Designing a nanobody against the ParE protein

The target was ParE, a plasmid stabilization system protein from Hyphomicrobiales, possibly represented here by a single domain. Its binding site combined a strand near the amino terminus with the faces of neighboring helices, offering exposed backbone, hydrophobic side chains and charges of both signs.

Target sequence: MAVTVVYKRAAEAEITDIVEYHEAQRPGVGVAFLDELRRIEAHLQQNPALYHEVMPGIRRAPLRRFPYGVFYLIENGQVVVLACFHLRRAPRPHMELKAR

Starting nanobody: QVQLVESGGGSVQAGGSLRLSCAASGQTRGLRYQGWFRQAPGKEREGVAALDWEGGTTYYADSVKGRFTVSLDNAKNTVYLQMNSLKPEDTALYYCAAGRLGVEDVLESGSYAYWGQGTQVTVSA

Predicted structure:
Amino acid sequence: MAVTVVYKRAAEAEITDIVEYHEAQRPGVGVAFLDELRRIEAHLQQNPALYHEVMPGIRRAPLRRFPYGVFYLIENGQVVVLACFHLRRAPRPHMELKAR
Amino acid sequence: QVQLVESGGGSVQAGGSLRLSCAASGQTRGLRYQGWFRQAPGKEREGVAALDWEGGTTYYADSVKGRFTVSLDNAKNTVYLQMNSLKPEDTALYYCAAGRLGVEDVLESGSYAYWGQGTQVTVSA
Repeated sequence: MAVTVVYKRAAEAEITDIVEYHEAQRPGVGVAFLDELRRIEAHLQQNPALYHEVMPGIRRAPLRRFPYGVFYLIENGQVVVLACFHLRRAPRPHMELKAR
Repeated sequence: QVQLVESGGGSVQAGGSLRLSCAASGQTRGLRYQGWFRQAPGKEREGVAALDWEGGTTYYADSVKGRFTVSLDNAKNTVYLQMNSLKPEDTALYYCAAGRLGVEDVLESGSYAYWGQGTQVTVSA
């Protein structure tokens, strides 16, 4: 059963920054990042619980070819993407992500 | 980077029609949503209409439903806003916006990463 994947404004802004950064460095890399993000979306539409919780109620889907994680929750039958940030950064507080 | 350029604004009498265009250029692969917003002097910017390129779903503010129609020419990377039965309260600076990701509210300005400079629409009584 397919579910909807939506992005919070903070997550959308983070992803836009990532895409623009990589496209400015090397054309096509930001598009490759988007392609991989869409593959994660397709997986989540089939199985929202596919990836492990890393904080109470918050799950992380790692990208395969980029050192980023997609942080999301499941709410009202939807996947809600809260953040996308580099995996070597310090973890964001649970309440900051939930407040998004 | 994505550049958005609006055109087609102008002055018209109440009851008239205008068609706005928004041409997108630059890194346009992966664009998904395109929205129209407007801002009258002294008022907050408000969402008017939006289009989801995947599936062609359209969205309208209640104040314009039945009068405005959004459409896409994918070959030209151009979105149109056909505005019919115009009223003086439609007078505003109209902006085109675009984004790459699914969002909770396509008529909320914070949902969009890329913005045009706007085109003026003036409707005389």

Residues were numbered sequentially along each chain, without an antibody numbering scheme. All structures and effects on binding were computed, and none was measured. Each round made substitutions in the parent sequence, the best design up to that point.

Round 1 changed glycine 30 to proline and glycine 110 to arginine, a large predicted setback. The backbone of Gly30, in the binding loop CDR1, had hydrogen bonded to target Arg38, while Gly110 in CDR3 had grazed target Arg9. The variant had no reliable docked position. Proline restricts the backbone and arginine might repel Arg9, so either could have been responsible.

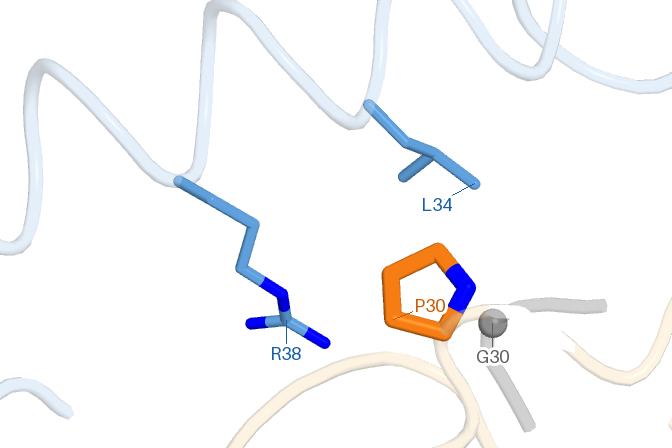
Glycine 30 to proline near target Leu34 and Arg38, with the old side chain gray, the new one orange and target residues blue. In every panel, a dashed line is a polar contact in that particular model; a bond that most other predictions lack is treated as absent in the text.

Round 2 changed glycine 102 to serine, and the variant was predicted to bind more tightly than the parent. Both versions of this CDR3 residue made a backbone-to-backbone hydrogen bond with target Tyr7, so the contacts did not explain the gain. Serine may have steadied the loop by being less flexible. This variant became the parent sequence.

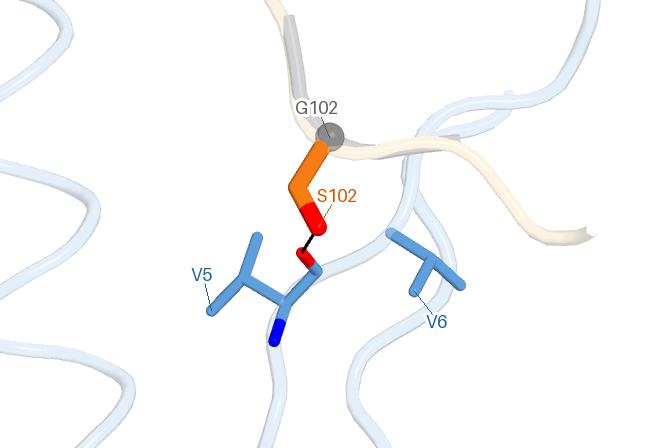
Glycine 102 to serine beside target Val5 and Val6.

In round 3, the binder was altered by leucine 101 to isoleucine and serine 102 to alanine, and its modelled grip loosened. Ile101 packed against target Tyr7, Glu12 and Ile15 as leucine had, and Ala102 kept the backbone bond. Binder Val103 gained contact with Glu12, but framework Gln1 lost its backbone hydrogen bond to target Glu20. Neither substitution could be singled out.

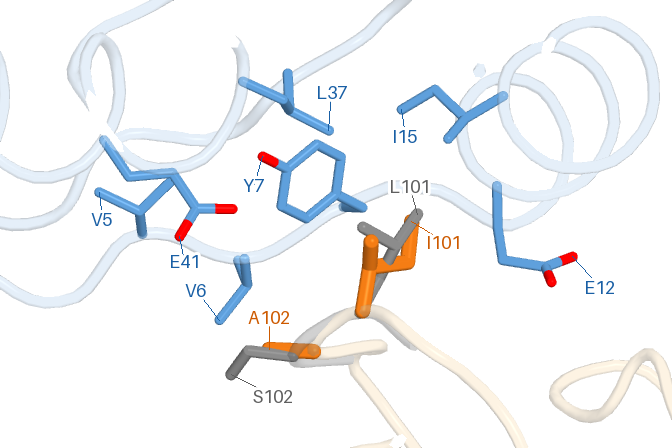
Leucine 101 to isoleucine and serine 102 to alanine, with target residues including Tyr7, Glu12 and Ile15.

Round 4 combined glycine 30 to isoleucine with serine 102 to arginine, and was predicted to bind worse than the parent. Both kept their backbone bonds, and Ile30 added packing against target Val31 and Leu34, Arg102 against Thr4 and Val6. Elsewhere, binder Arg100 gained contact with target Thr16 as Ala113 lost it. The binder also lost the Gln1 bond and the salt bridge from Arg29 to target Asp35, and its Arg32 approached the like-charged target Arg38. These costs may have outweighed the packing.

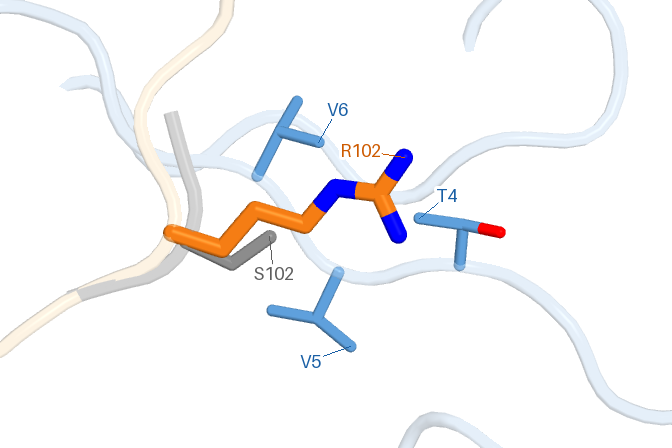
Serine 102 to arginine beside target Thr4, Val5 and Val6.

Round 5 changed arginine 29 to leucine and tyrosine 114 to histidine, and predicted binding was greatly weakened. Arg29 in CDR1 had touched target Val31 and paired with Asp35, while Tyr114 in CDR3 had packed against and hydrogen bonded to Glu20. No dependable complex emerged, perhaps because both polar contacts were disturbed together.

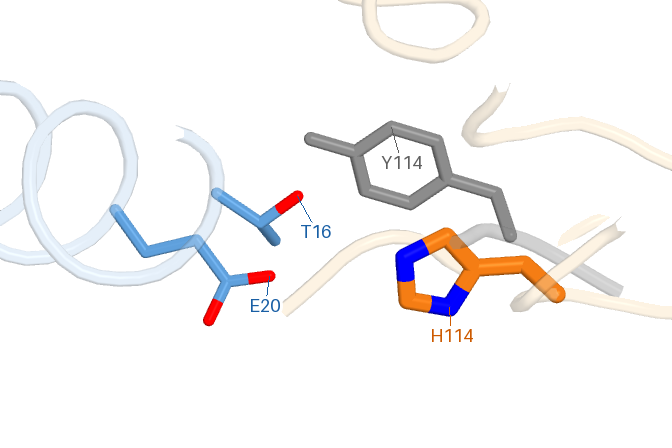
Tyrosine 114 to histidine near target Thr16 and Glu20.

For round 6, leucine 101 to asparagine, binding was expected to be far weaker than the parent's. The variant could not be placed with confidence. Leucine's packing against target Tyr7, Glu12 and Ile15 was apparently a hydrophobic anchor that a small amide could not replace in this loop.

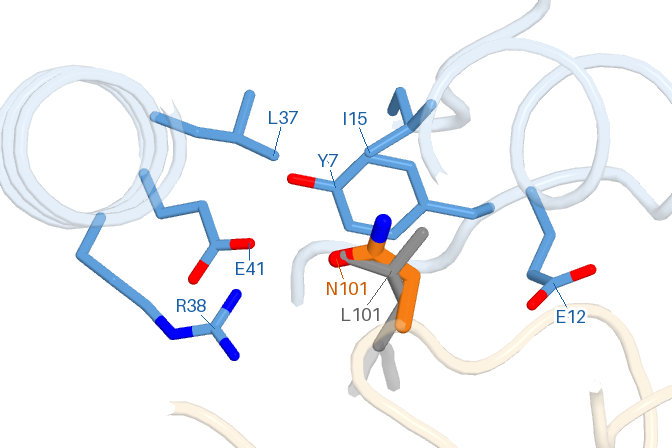
Leucine 101 to asparagine, laid onto the parent's pose near target Tyr7, Glu12 and Ile15.

Round 7, arginine 29 to isoleucine with valine 103 to isoleucine, was a large predicted setback. Ile29 still packed against target Val31 but could not form the salt bridge to Asp35. Val103 in CDR3 had brushed target Tyr7, whereas Ile103 made no steady contact. As in round 5, the lost charge was a plausible but unisolated cause.

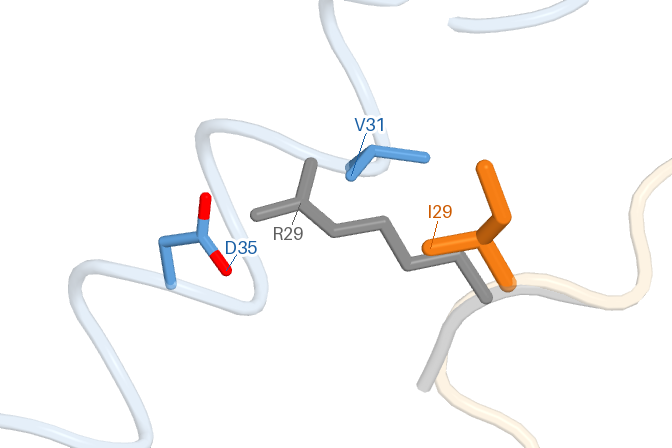
Arginine 29 to isoleucine near target Val31 and Asp35.

Round 8 changed glycine 110 to leucine and serine 111 to glycine, and the variant was computed to bind more weakly. Leu110 packed against target Arg9, and position 111 remained at the fringe of Glu12. However, binder Glu104 lost its salt bridge to target Lys8, suggesting that these changes had disturbed another part of CDR3.

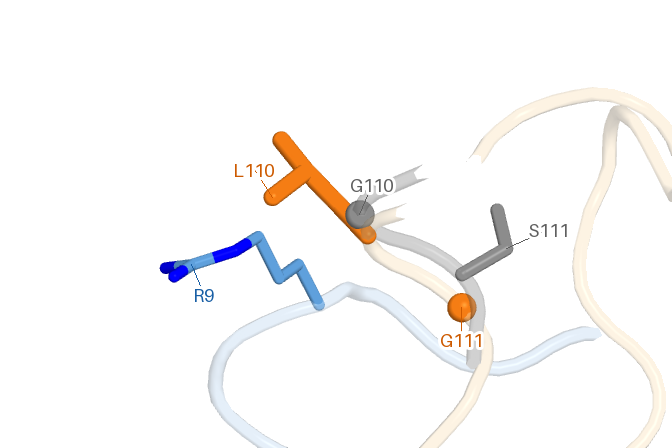
Glycine 110 to leucine and serine 111 to glycine near target Arg9.

In round 9, the binder was altered by glycine 30 to isoleucine alone, and its predicted grip loosened sharply. Glycine's backbone had bonded to target Arg38, but the variant found no convincing pose. The branched side chain may have fitted poorly among this parent's other residues.

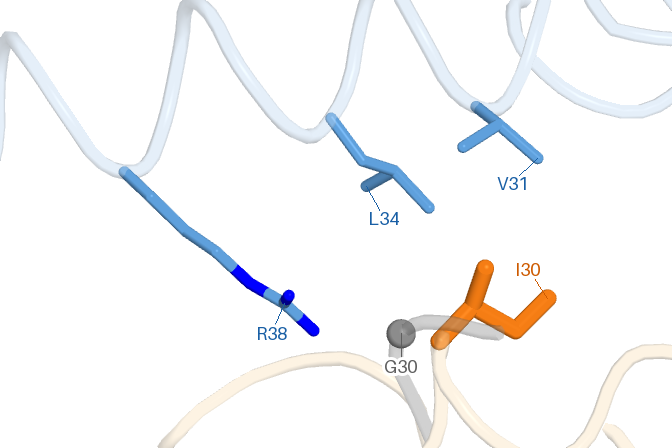
Glycine 30 to isoleucine near target Val31, Leu34 and Arg38.

Round 10, glutamate 108 to aspartate, was predicted to bind about as well as the parent. The shorter CDR3 side chain gave up packing against target Arg9 but kept the salt bridge, suggesting that length mattered little while the charge remained. Glu108 was retained.

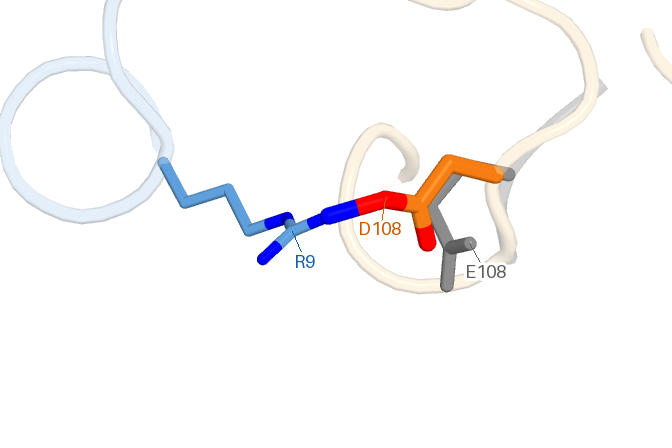
Glutamate 108 to aspartate beside target Arg9.

Round 11 changed leucine 101 to serine, and predicted binding was greatly weakened. No trustworthy complex formed in the model. Serine was probably too small and polar to replace leucine against target Tyr7 and Ile15.

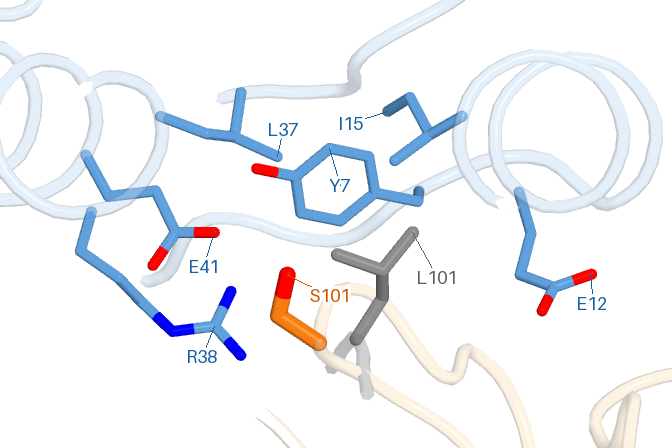
Leucine 101 to serine, laid onto the parent's pose near target Tyr7, Glu12 and Ile15.

For round 12, leucine 101 to lysine, binding was expected to be far weaker. Docking was again uncertain. Although lysine might have paired with target Glu12, it would have brought a charge into the partly hydrophobic space leucine had filled.

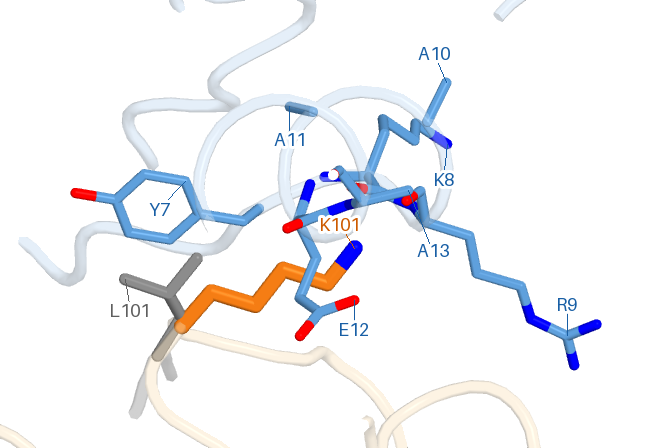
Leucine 101 to lysine, laid onto the parent's pose near target Tyr7, Arg9 and Glu12.

Round 13 paired leucine 101 to lysine with serine 102 to tryptophan, a large predicted setback. Without a reliable pose, neither the packing at 101 nor the backbone bond at 102 could be traced. Lysine alone had already had this effect, so tryptophan evidently offered no rescue.

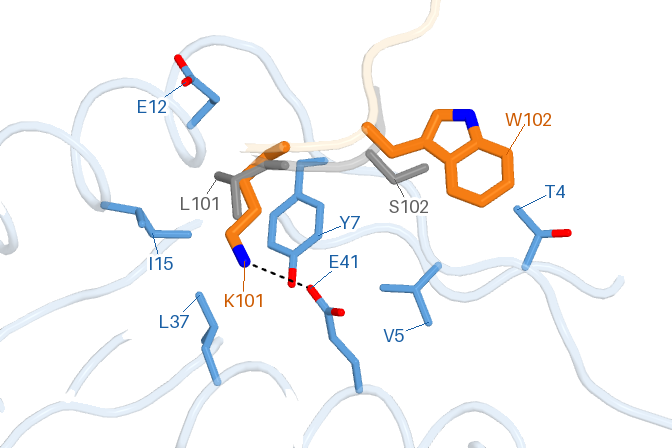
Leucine 101 to lysine and serine 102 to tryptophan, with target residues including Val5, Tyr7 and Glu12.

Round 14 changed arginine 100 to isoleucine and leucine 101 to isoleucine, and the variant was predicted to bind far more weakly. Arg100 in CDR3 had packed against target Leu34 and bonded to Arg38 through its backbone. The variant had no settled position, although Ile101 had docked in round 3. Adjacent beta-branched residues may have constrained the loop unfavorably.

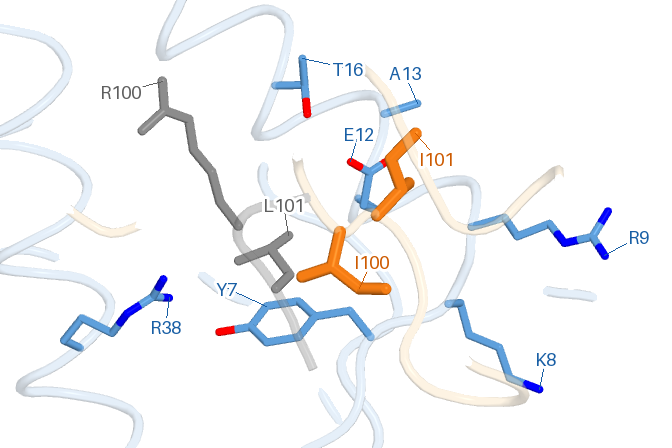
Arginine 100 and leucine 101 each to isoleucine, laid onto the parent's pose near target Tyr7, Glu12 and Arg38.

In round 15, the binder was altered by arginine 100 to leucine and leucine 101 to asparagine, and its modelled grip tightened. Leu100 kept the Leu34 and Arg38 contacts, added packing against target Ile15, Thr16 and Val19, and made a backbone hydrogen bond to Glu12. Asn101 packed against Tyr7 and hydrogen bonded to Glu12 and Arg38. Binder Arg32 gained a salt bridge to target Glu41, while Val103 and Tyr114 gained packing against target Glu12 and Thr16, respectively. Asn101 alone had been very unfavorable in round 6, so Leu100 had apparently taken over as the hydrophobic anchor, freeing position 101 for polar contacts. This variant became the parent sequence.

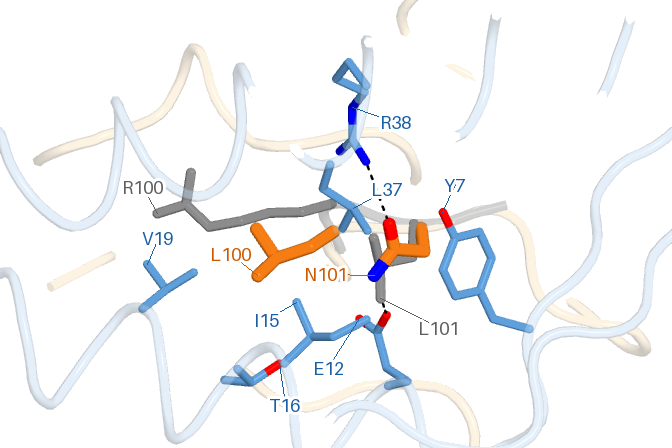
Arginine 100 to leucine and leucine 101 to asparagine, with target residues including Glu12, Ile15, Val19 and Arg38.

Round 16, serine 102 to phenylalanine with serine 111 to arginine, was predicted to bind far worse than the new parent. Phe102 kept the backbone bond to target Tyr7 and added packing against Val6. Arg111 pressed against target Arg9, which serine had only skimmed. Repulsion between these arginines was possible, but the contacts did not establish the cause.

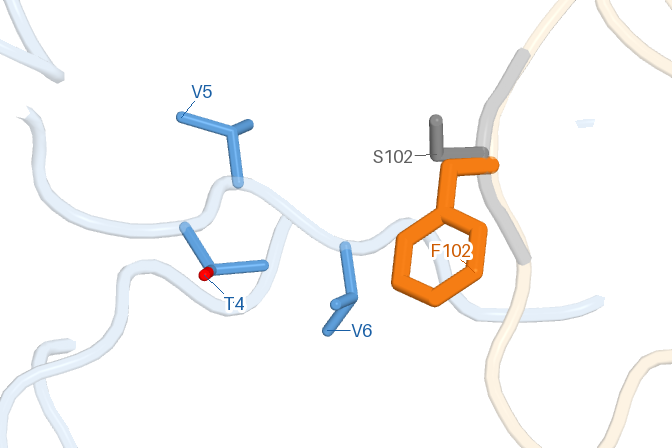
Serine 102 to phenylalanine beside target Thr4, Val5 and Val6.

Round 17 changed glycine 30 to isoleucine and serine 102 to arginine, and predicted binding improved. Gly30 had made only faint contact in this parent, whereas Ile30 packed against target Val19 and Leu34 and bonded to Arg38 through its backbone. Arg102 kept the Tyr7 bond and packed against Val6. The binder lost the Gln1 bond to Glu20, Leu100's contact with Thr16 and Asn101's bond to Arg38. The same pair had been unfavorable in round 4, so its value depended on the residues at 100 and 101, perhaps because Ile30 could now share a hydrophobic patch with Leu100. Both substitutions were kept.

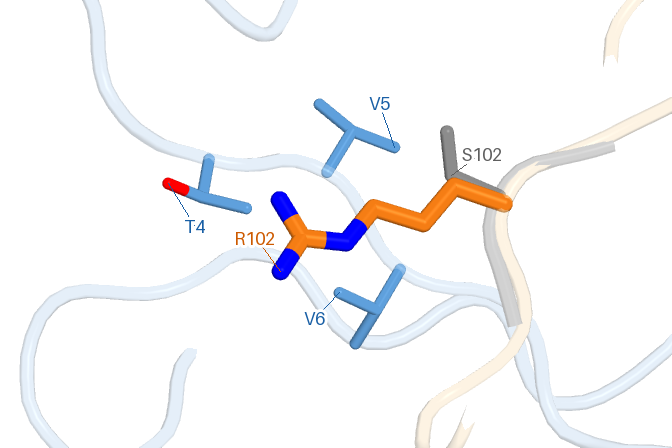
Serine 102 to arginine alongside target Thr4, Val5 and Val6.

That variant was the best overall, with a confidently modelled interface and far stronger predicted binding than the starting nanobody. It differed from the start by Ile30, Leu100, Asn101 and Arg102.

Final sequence: QVQLVESGGGSVQAGGSLRLSCAASGQTRILRYQGWFRQAPGKEREGVAALDWEGGTTYYADSVKGRFTVSLDNAKNTVYLQMNSLKPEDTALYYCAAGLNRVEDVLESGSYAYWGQGTQVTVSA

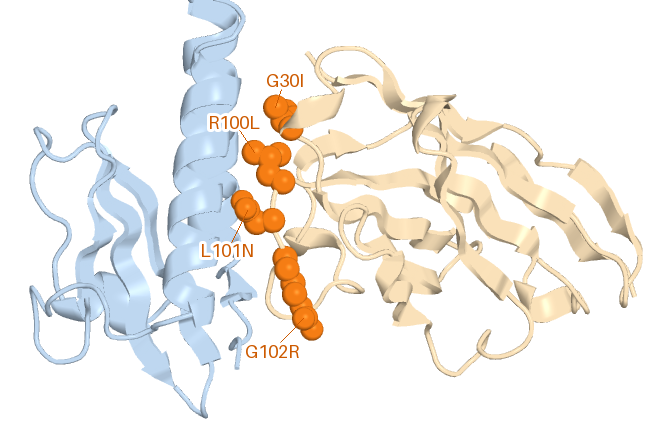
The final complex, with the target pale blue, the binder pale orange and side chains that differ from the start shown as orange spheres.

For this target, the predictions favored hydrophobic cover of its Ile15, Val19 and Leu34, best supplied by binder Leu100 together with Ile30. Position 101 suited asparagine, bonded to target Glu12, when Leu100 was present, and otherwise did best as leucine. Binder positions 102 and 104 paired their backbones with target Tyr7, with serine or, in the final context, arginine at 102. Around this core, the best design placed acidic Glu104 and Glu108 by target Lys8 and Arg9, basic Arg32 by Glu41, and the hydrogen-bonding Gln27 and Tyr114 by Glu23 and Glu20.

The predictions disfavored polar or charged residues at 101 without a neighboring hydrophobic anchor, and isoleucine at 30 before Leu100 and Asn101 were in place. Variants that removed Arg29 or put arginine near target Arg9 also fared badly, although each carried a second substitution. Above all, the preferred side chain at one position depended on its neighbors.